# Reading the interface between a nanobody and CasB

The starting design is a 126-residue nanobody (VHH) directed at CasB, a subunit of the CRISPR Cascade complex from Actinomycetes.

Target sequence: MSEKTPSRYWTRFIGADGKWRRLKRRPQGEGKQRPPREDEQRPPGEDLAVLRSGLGRPAGTVFAVVPFYTSPIDDHAARRGEVSAEQAAEHVALALFGLHQQGQDSPMHKPGLSVGRALRRLRQSGRFAEEALDRRVTATVNATSVSSFAYRLRGLVDQLRSQGIPLDYDLLLKDVLDWHHADGRQRVRRRWGLAYFDWSSPSTADAQSVES

Starting nanobody: EVQLVESGGGLVQPGGSLRLSCAASGRTSSIYVMAWFRQAPGQEREFVAGILYSFGNRLYADSVRGRFTNSRDNSKNTLYLQMNSLRAEDTAVYYCAAVLNLRYSTLSDRSSYDYWGQGTLVTVSS

Modelled complex:
Amino acid sequence: MSEKTPSRYWTRFIGADGKWRRLKRRPQGEGKQRPPREDEQRPPGEDLAVLRSGLGRPAGTVFAVVPFYTSPIDDHAARRGEVSAEQAAEHVALALFGLHQQGQDSPMHKPGLSVGRALRRLRQSGRFAEEALDRRVTATVNATSVSSFAYRLRGLVDQLRSQGIPLDYDLLLKDVLDWHHADGRQRVRRRWGLAYFDWSSPSTADAQSVES
Amino acid sequence: EVQLVESGGGLVQPGGSLRLSCAASGRTSSIYVMAWFRQAPGQEREFVAGILYSFGNRLYADSVRGRFTNSRDNSKNTLYLQMNSLRAEDTAVYYCAAVLNLRYSTLSDRSSYDYWGQGTLVTVSS
């Protein structure tokens, strides 16, 4: 009946609140020492390095990354020796998560924080010239292919990483997936435009004025 | 430097339709926003419709929402304004405007726009 959203790699470690998941602590018997280690479930560094090896590479061709896929197989694509569009989008998201999470103590996956909103935080940080960032964001949504979109997105994610700004990797995956189709690309452009450029944003419900 | 040239204005009866065009030339790859403003005699120049050029988000003044449609041709540097159900109060000189610097990010504020066309007259009269 229900087709659940596949469990993504980052959700194994990061809960809905955007914090590291923890093993449920068992009551300690009297006299036991407190564990010297944190009980946070963090992605192993070797996993992140494997994921980064997928950057700029076609989905399904980096054998070490394939076991991380949770997206369903498309039987028609598989018959042609291809991955599904969802697997291809997941590959990009996994590789970018590996890049983004590298060297970060805090989780870089944050449910609800869309790419556009994360980029707005980057703009508001004052760390980068706003005109230059605006040009890079604009160039990204002008990409004509999934591969060029992913390549330019990599640059933006690296800037987010430099400032410790997280994003929702489920939403990033959806953006990459949508980029496979012309109407999907238009939806992504509008979502990014709304989130990134909304200077008068009392609410997105201000109808179609600025945000649509 | 960006140059904007409007066309398509004219005389039309109430209830009629008209399509305005704004051809952009010059450093058009740097355009973030294009918009239509209008100015009736004795009135201030007012926002009509705008588009976040590469992203496609649209903004309309309340007085034209549902009647006017902004669009652009992806293969051209041309912005269109389709005006339907025209009324006498739509009579104005219509101006095309562009933003290349997002210092002023409010689409409806005329002070946000760096470049302007010469205007095209739309007269709605029986």
């Amino acid at each position: 009946m229900s087709e659940k959203t596949p469990s993504r790699y980052w959700t194994r470690f990061i809960g809905a609140d955007g914090k590291w998941r923890r093993l449920k602590r068992r009551p300690q018997g009297e006299g036991k020492q407190r564990p010297p280690r944190e009980d946070e479930q963090r992605p192993p560094g070797e996993d992140l390095a494997v994921l980064r090896s997928g950057l700029g590479r076609p989905a399904g061709t980096v054998f070490a990354v394939v076991p991380f896929y949770t997206s369903p197989i498309d039987d028609h694509a598989a018959r042609r020796g291809e991955v599904s569009a969802e697997q291809a989008a997941e590959h990009v998201a996994l590789a970018l998560f590996g890049l983004h999470q590298q060297g970060q103590d805090s989780p870089m996956h944050k449910p609800g924080l869309s790419v556009g909103r994360a980029l707005r935080r980057l703009r508001q940080s004052g760390r980068f010239a706003e005109e230059a960032l605006d040009r890079r964001v604009t160039a990204t949504v002008n990409a004509t292919s999934v591969s060029s979109f992913a390549y330019r997105l990599r640059g933006l994610v690296d800037q987010l990483r430099s400032q410790g700004i997280p994003l929702d990797y489920d939403l990033l995956l959806k953006d990459v997936l949508d980029w496979h189709h012309a109407d999907g690309r238009q939806r992504v452009r509008r979502r990014w435009g709304l989130a990134y450029f909304d200077w008068s944003s009392p609410s997105t419900a201000d109808a179609q004025s600025v945000e649509s | 430097e960006v140059q904007l040239v409007e066309s398509g204005g004219g005389l039309v009866q109430p209830g009629g339709s008209l399509r305005l065009s704004c051809a952009a030339s010059g450093r058009t790859s740097s355009i973030y926003v294009m918009a239509w403003f209008r100015q009736a005699p004795g009135q201030e120049r007012e926002f009509v419709a705008g588009i976040l050029y590469s992203f496609g988000n649209r903004l309309y003044a309340d007085s034209v929402r549902g009647r006017f449609t902004n669009s652009r041709d992806n293969s051209k540097n041309t912005l269109y304004l389709q005006m339907n159900s025209l009324r006498a109060e739509d009579t104005a000189v219509y101006y095309c405007a562009a933003v290349l610097n997002l210092r002023y990010s409010t689409l409806s504020d005329r002070s946000s726009y760096d470049y302007w066309g010469q205007g095209t007259l739309v007269t709605v009269s029986s």

Numbering runs sequentially along each chain and follows no antibody scheme. All structures here, and all judgments of whether a mutation helps, harms or preserves binding, come from computation rather than measurement.

The nanobody sits with CDR2 against a helical surface of CasB. Its Phe55 nestles among the target's Val137, Thr138, Val141, Arg189, Trp192, Gly193 and Phe197. On either side, Ser54 hydrogen-bonds to the target's Asn142 and Asn57 to the backbone of Arg190. The nanobody's Leu52 and Leu102 rest on target Phe197, and its Leu59 on Val210. From CDR1, Tyr32 hydrogen-bonds to the backbone of target Arg135, and from CDR3, Asn101 bonds to Glu131.

Each mutant is built on, and compared with, the best design so far, called the parent.

## 1. Y32N+F55L+R58G

The predicted outcome of Y32N+F55L+R58G is a large loss of binding. The mutant has no reliable pose, so only the old contacts can guide us. The nanobody gives up the Tyr32 hydrogen bond, the well-surrounded Phe55 ring and Arg58, which only grazes target Ser209 and Val210. Leucine may underfill the ring's site, but the blame cannot be divided.

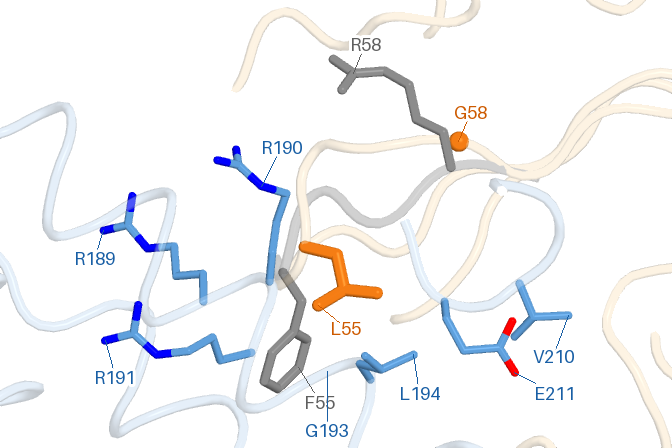
F55L and R58G are laid onto the parent's pose near target Arg189, Gly193 and Val210, with old side chains gray, new ones orange and target residues blue. Dashes in these pictures mark polar contacts in a single prediction; the discussion ignores those that don't recur across predictions.

## 2. Y32L+F55Y+L107N

The modelled affinity of Y32L+F55Y+L107N comes out far behind the parent's, again without a dependable pose. The nanobody's Leu107 has no steady contact to lose, while Tyr32 gives up its bond to target Arg135. Tyrosine at 55 adds a hydroxyl that may be hard to accommodate in a largely nonpolar site, though this mutant does not isolate it.

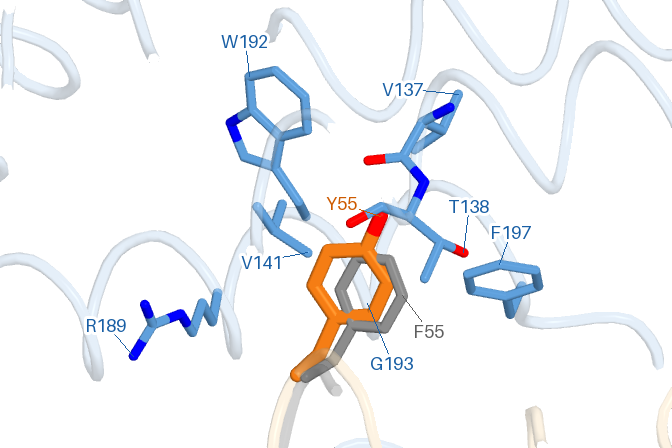
F55Y is laid onto the parent's pose among target Val137, Val141, Trp192 and Phe197.

## 3. S54N

There is reason to expect that S54N weakens binding. The nanobody's Ser54 hydrogen-bonds to target Asn142, and the mutant cannot be placed with confidence. Asparagine can also form hydrogen bonds, but it is longer, so this position probably depends on small size and the right reach.

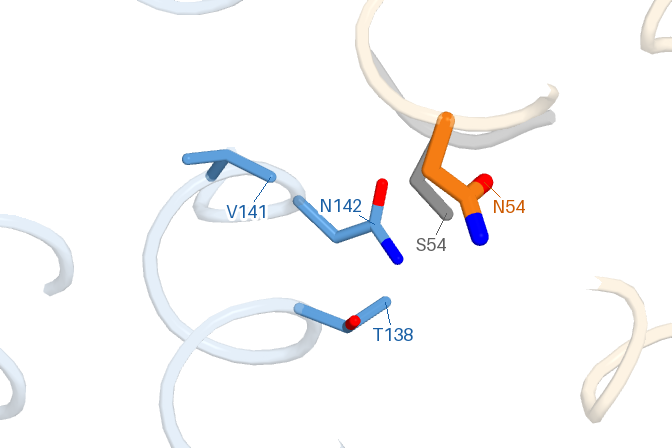
S54N is shown beside target Thr138, Val141 and Asn142.

## 4. Y32I

Y32I brings a predicted gain in binding. The bond to the target's Arg135 backbone goes, and Ile32 instead packs against target Phe197, a natural partner for a branched hydrocarbon. As the pose shifts, the nanobody's Asn57 meets target Trp199, its Leu102 backbone bonds to Arg123, and its Leu59 leaves Val210. The new packing and placement seem to outweigh the lost bond. This mutant becomes the parent.

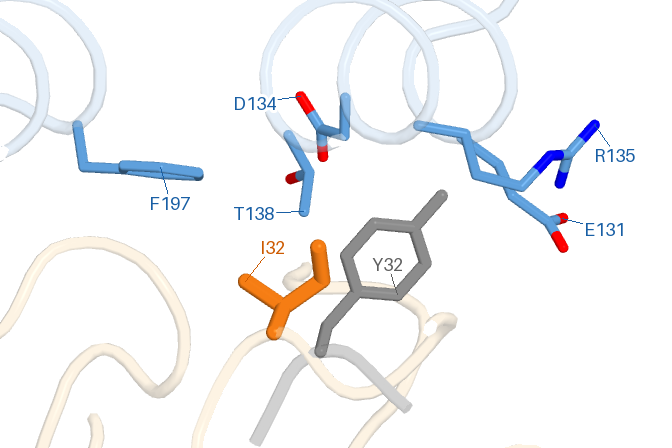
Y32I is shown with target Asp134, Arg135, Thr138 and Phe197.

## 5. N101S

The computed affinity of N101S comes out about even with the parent's. In the current pose, the nanobody's Asn101 simply lies against target Glu131, and serine does likewise despite a shift in pose. Either small polar residue seems adequate, and Asn101 stays.

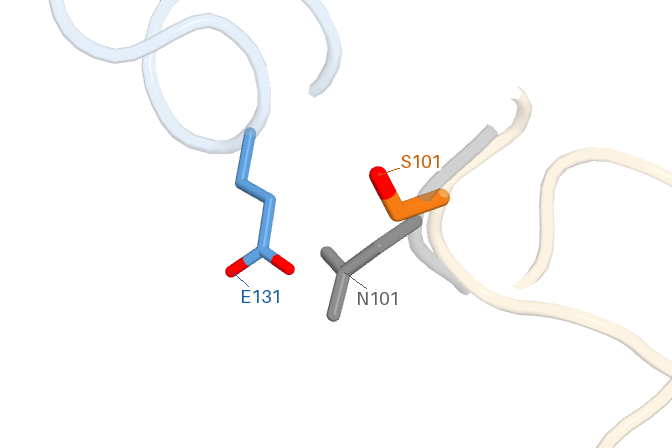
N101S is shown next to target Glu131.

## 6. L59F

L59F is expected to leave binding about as it is. The nanobody's Leu59 now rests on target Trp199, as does the phenylalanine replacing it. A shift brings the nanobody's Val33 and Leu102 onto Trp199, but separates Asn57 from it and Phe55 from target Thr138. These exchanges may cancel, and the parent is kept.

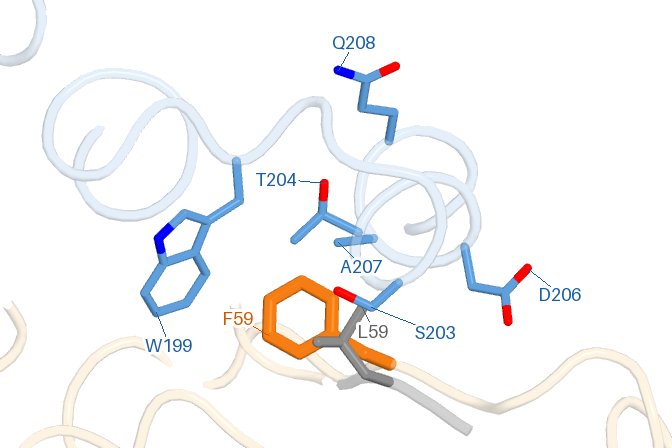
L59F is shown with target Trp199, Thr204 and Ala207.

## 7. G50K

The predicted outcome of G50K is stronger binding. The nanobody's Gly50 has no side chain and no steady contact, whereas Lys50 reaches target Trp199. Lysine's long hydrocarbon stem can lie along an indole ring, which plausibly explains the gain. The pose shifts, bringing the nanobody's Val33 onto Trp199 and breaking the bond from Leu102 to target Arg123. Lys50 joins Ile32 in the new parent.

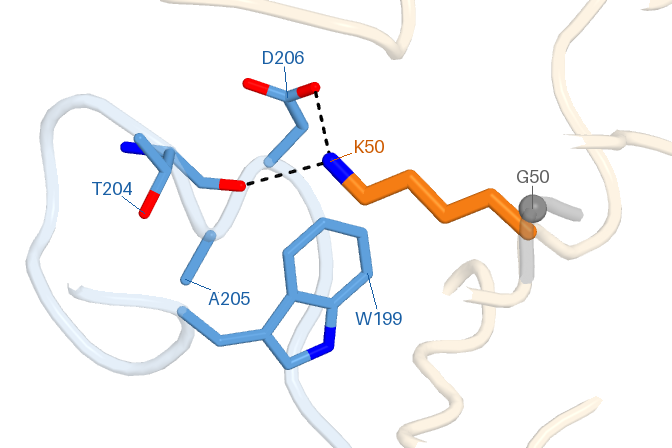
G50K is shown with target Trp199, Thr204, Ala205 and Asp206.

## 8. I32M

In predicted affinity, I32M is roughly level with the parent. Methionine packs on target Phe197 as isoleucine does, suggesting that the site accepts more than one nonpolar shape. The nanobody's Arg27 also comes near target Arg135, pairing like charges without an evident net cost. Ile32 is retained.

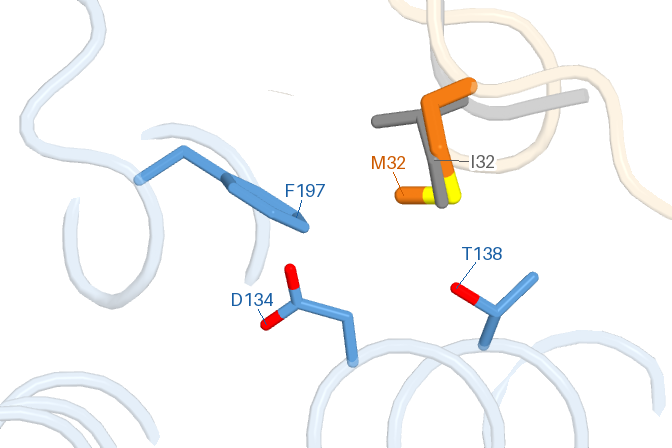
I32M is shown with target Asp134, Thr138 and Phe197.

## 9. R58T+L59Q+S105G

There is reason to expect that R58T+L59Q+S105G strengthens binding. The nanobody loses the salt bridge that Arg58 makes to target Glu211 in the parent, but in the shifted pose the Thr58 backbone hydrogen-bonds to target Trp199. Gln59 keeps leucine's packing on Trp199 and adds a bond to its backbone. Position 105 stays peripheral, brushing target Asp206 as serine and Ala205 and Ser209 as glycine.

Securing the target loop that carries Trp199 is a plausible source of the gain, although no single mutation can be credited. All three are carried forward.

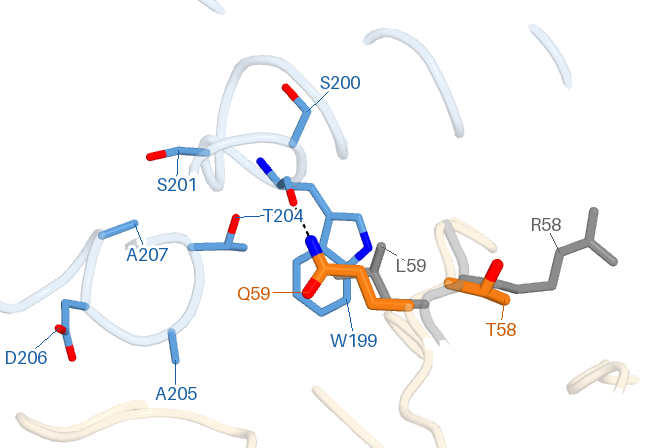
R58T and L59Q are shown with target Trp199, Ser200, Thr204 and Asp206.

## 10. L107A

L107A produces no real change in predicted binding. The nanobody's Leu107 only grazes target Trp199, and alanine only grazes Asp206, so little rests on this side chain. The pose shifts and the bond from the nanobody's Thr58 to Trp199 disappears, hinting that this bond is dispensable. The parent stands.

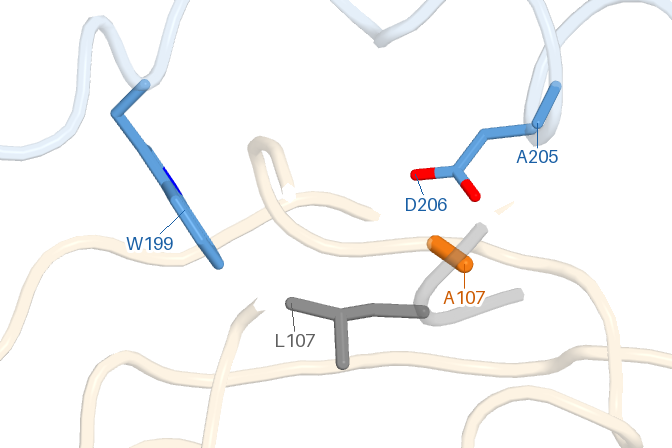
L107A is shown near target Trp199, Ala205 and Asp206.

## 11. F55H

The modelled affinity of F55H falls far behind the parent's, and no trustworthy pose emerges. Here the nanobody's Phe55 is changed alone. Histidine keeps a flat ring, but a smaller, more polar one that probably suits target Val137, Val141, Trp192 and Phe197 poorly. Together with the earlier leucine and tyrosine mutants, this suggests a site selective for both shape and nonpolar character.

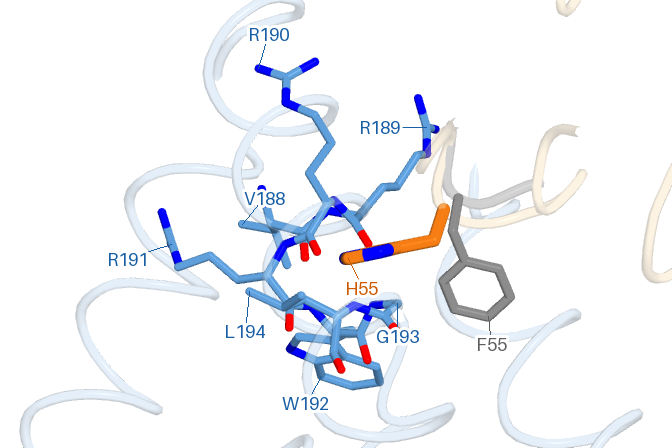
F55H is laid onto the parent's pose beside target Arg189, Trp192 and Gly193.

## 12. N57L

N57L is expected to make binding weaker. The nanobody's Asn57 lies against target Arg190, Gly193 and Trp199 while bonding to the Arg190 backbone. Leucine keeps that packing and adds target Leu194, but its side chain cannot form a hydrogen bond. The pose shifts, and the nanobody's Thr58 also loses its bond to Trp199. Since L107A tolerates that second loss, the missing amide is the likelier cause.

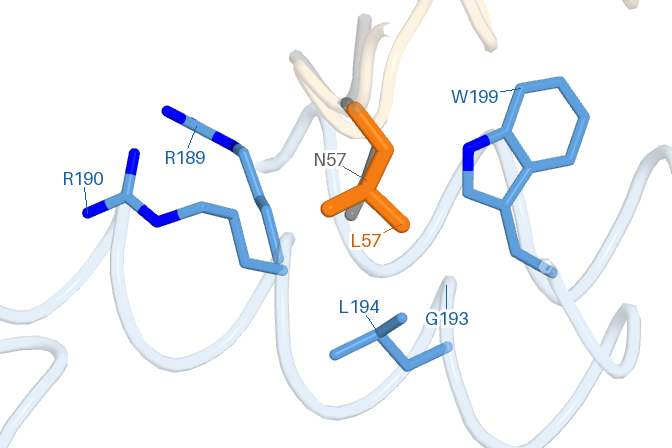
N57L is shown with target Arg190, Gly193, Leu194 and Trp199.

## 13. S108A

The predicted outcome of S108A is essentially unchanged binding. Neither serine nor alanine at this nanobody position makes steady contact with CasB, so removing the hydroxyl appears to matter little, even though the pose moves. Ser108 stays.

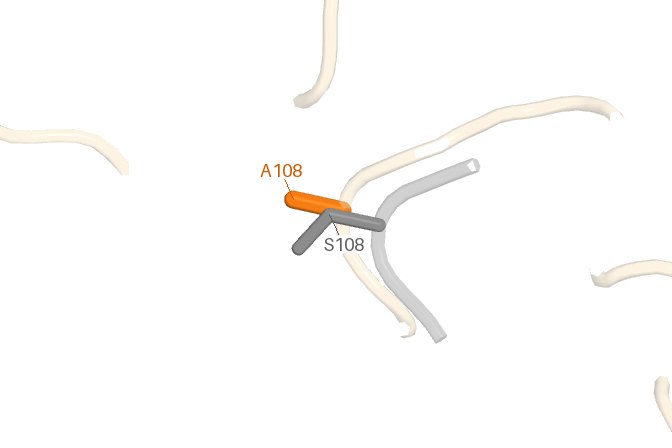
S108A is shown with no target residue close enough to draw.

## 14. Q59W

The computed affinity of Q59W comes out behind the parent's. Tryptophan packs on target Trp199 and Ala207 but gives up glutamine's bond to the Trp199 backbone. As the pose shifts, the nanobody's Asn57 and Thr58 also lose their hold on Trp199. Phenylalanine at 59 is neutral against leucine in an earlier parent, so rings are not excluded, but bulk seems a poor substitute for these polar contacts.

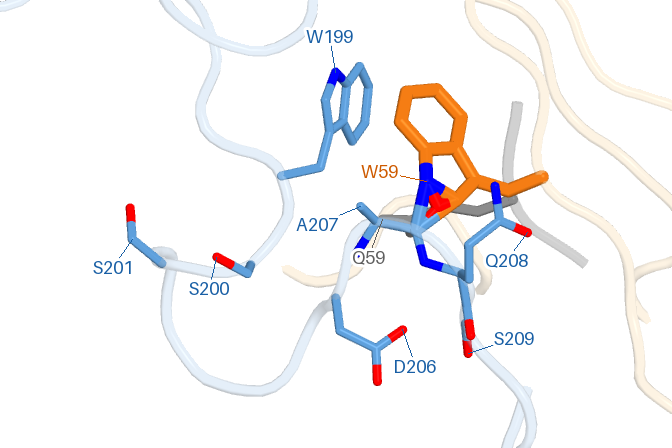
Q59W is shown with target Trp199, Ser200, Asp206 and Ala207.

## 15. N57W+Q59Y+L107I

There is reason to expect that N57W+Q59Y+L107I weakens binding greatly. No convincing pose is found. Large rings replace the nanobody amides that bond to the backbones of target Arg190 and Trp199, while Leu107 has only a glancing contact to lose. The single mutants point toward positions 57 and 59, without establishing each one's share.

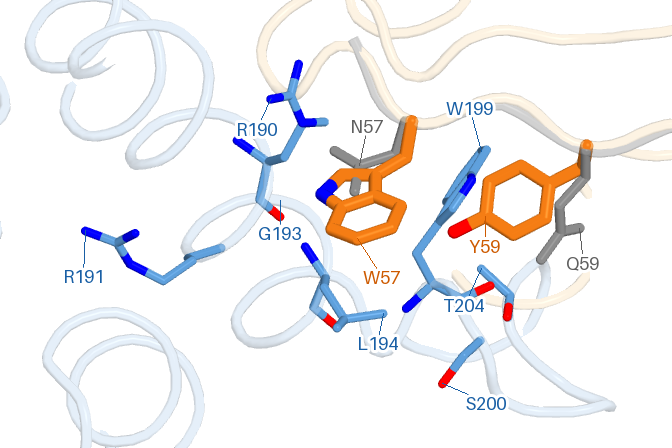
N57W and Q59Y are laid onto the parent's pose near target Arg190, Gly193 and Trp199.

## 16. S29A+F55L+N57D

S29A+F55L+N57D leads to a large predicted loss of binding, with the pose left uncertain. The nanobody's Ser29 only brushes target Thr138. More suspect are the removal of the Phe55 ring and the change to Asp57, which, unlike asparagine, normally cannot donate a hydrogen bond to a backbone carbonyl such as that of target Arg190. Their effects cannot be separated.

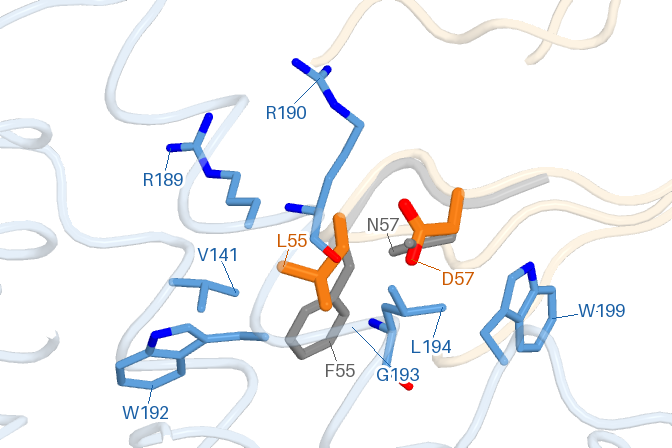
F55L and N57D are laid onto the parent's pose near target Val141, Arg190, Trp192 and Trp199.

## 17. L52Y+N101S+R103I

In modelled affinity, L52Y+N101S+R103I trails the parent by a wide margin and has no reliable pose. The nanobody's Leu52 fits against target Gly193, Phe197 and Trp199, where tyrosine may be too large. N101S alone is neutral in an earlier parent, and Arg103 has no steady target contact. Suspicion therefore falls on position 52, though R103I could alter the shape of CDR3.

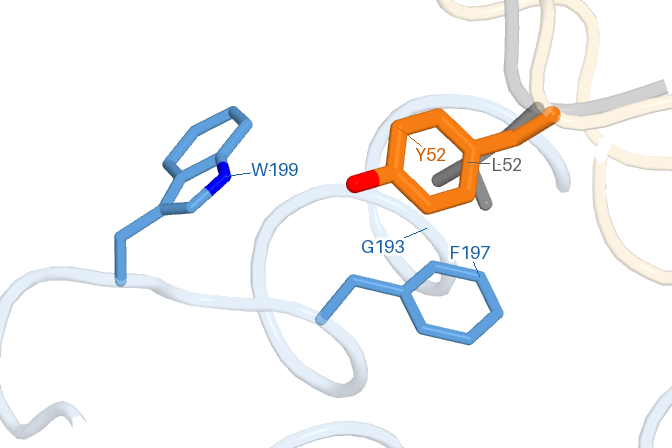
L52Y is shown with target Gly193, Phe197 and Trp199.

## 18. L52F

L52F is expected to make binding much weaker, and this mutant too lacks a credible pose. Phenylalanine is nonpolar like the nanobody's Leu52 and has no hydroxyl, so polarity is an unlikely explanation. A rigid ring probably does not fit between target Gly193, Phe197 and Trp199, which would also account for the tyrosine mutant. Leu52 is kept.

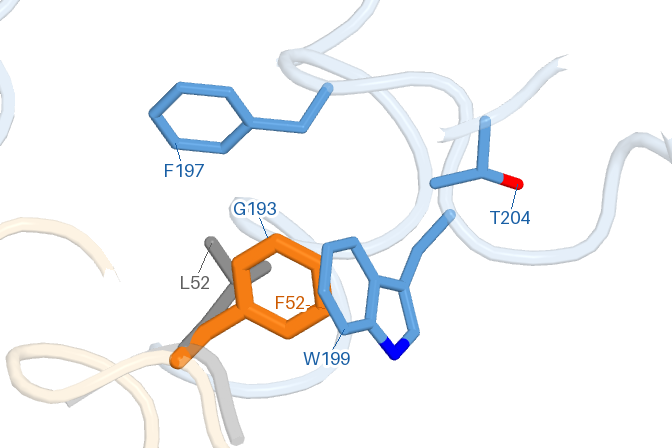
L52F is laid onto the parent's pose among target Gly193, Phe197, Trp199 and Thr204.

## The resulting design

The best design is mutant 9, which carries Y32I+G50K+R58T+L59Q+S105G. It is predicted to bind far better than the starting nanobody, and its modelled interface is moderately confident.

Final nanobody: EVQLVESGGGLVQPGGSLRLSCAASGRTSSIIVMAWFRQAPGQEREFVAKILYSFGNTQYADSVRGRFTNSRDNSKNTLYLQMNSLRAEDTAVYYCAAVLNLRYGTLSDRSSYDYWGQGTLVTVSS

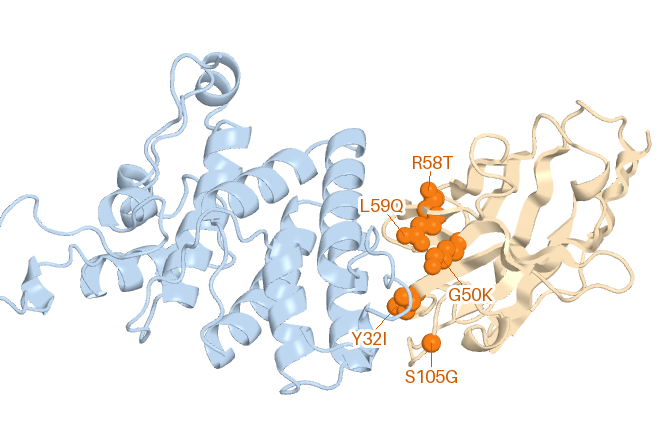
The final complex is shown with the target pale blue, the nanobody pale orange and the side chains that differ from the start as orange spheres.

## What CasB wants from a binder

The predictions favor an interface centered on CDR2, with phenylalanine at nanobody position 55 filling the helical site around target Val137, Val141, Trp192 and Phe197. Next to it, they favor a compact leucine at 52, a small serine at 54 bonding to target Asn142, and asparagine at 57 bonding to the Arg190 backbone.

They also favor covering the target's Phe197 and Trp199. Isoleucine or methionine at nanobody position 32 joins Leu102 on Phe197. Trp199 takes packing from the nanobody's Lys50 and hydrogen bonds from Thr58 and Gln59, a pair introduced together with Gly105. Nanobody positions 101, 107 and 108 tolerate the smaller residues tried singly, and the proximity of its Arg27 to target Arg135 remains an untested like-charge contact.

The predictions argue against replacing Phe55, putting a ring at 52, enlarging Ser54, or trading the hydrogen-bonding amides at 57 and 59 for hydrophobic bulk.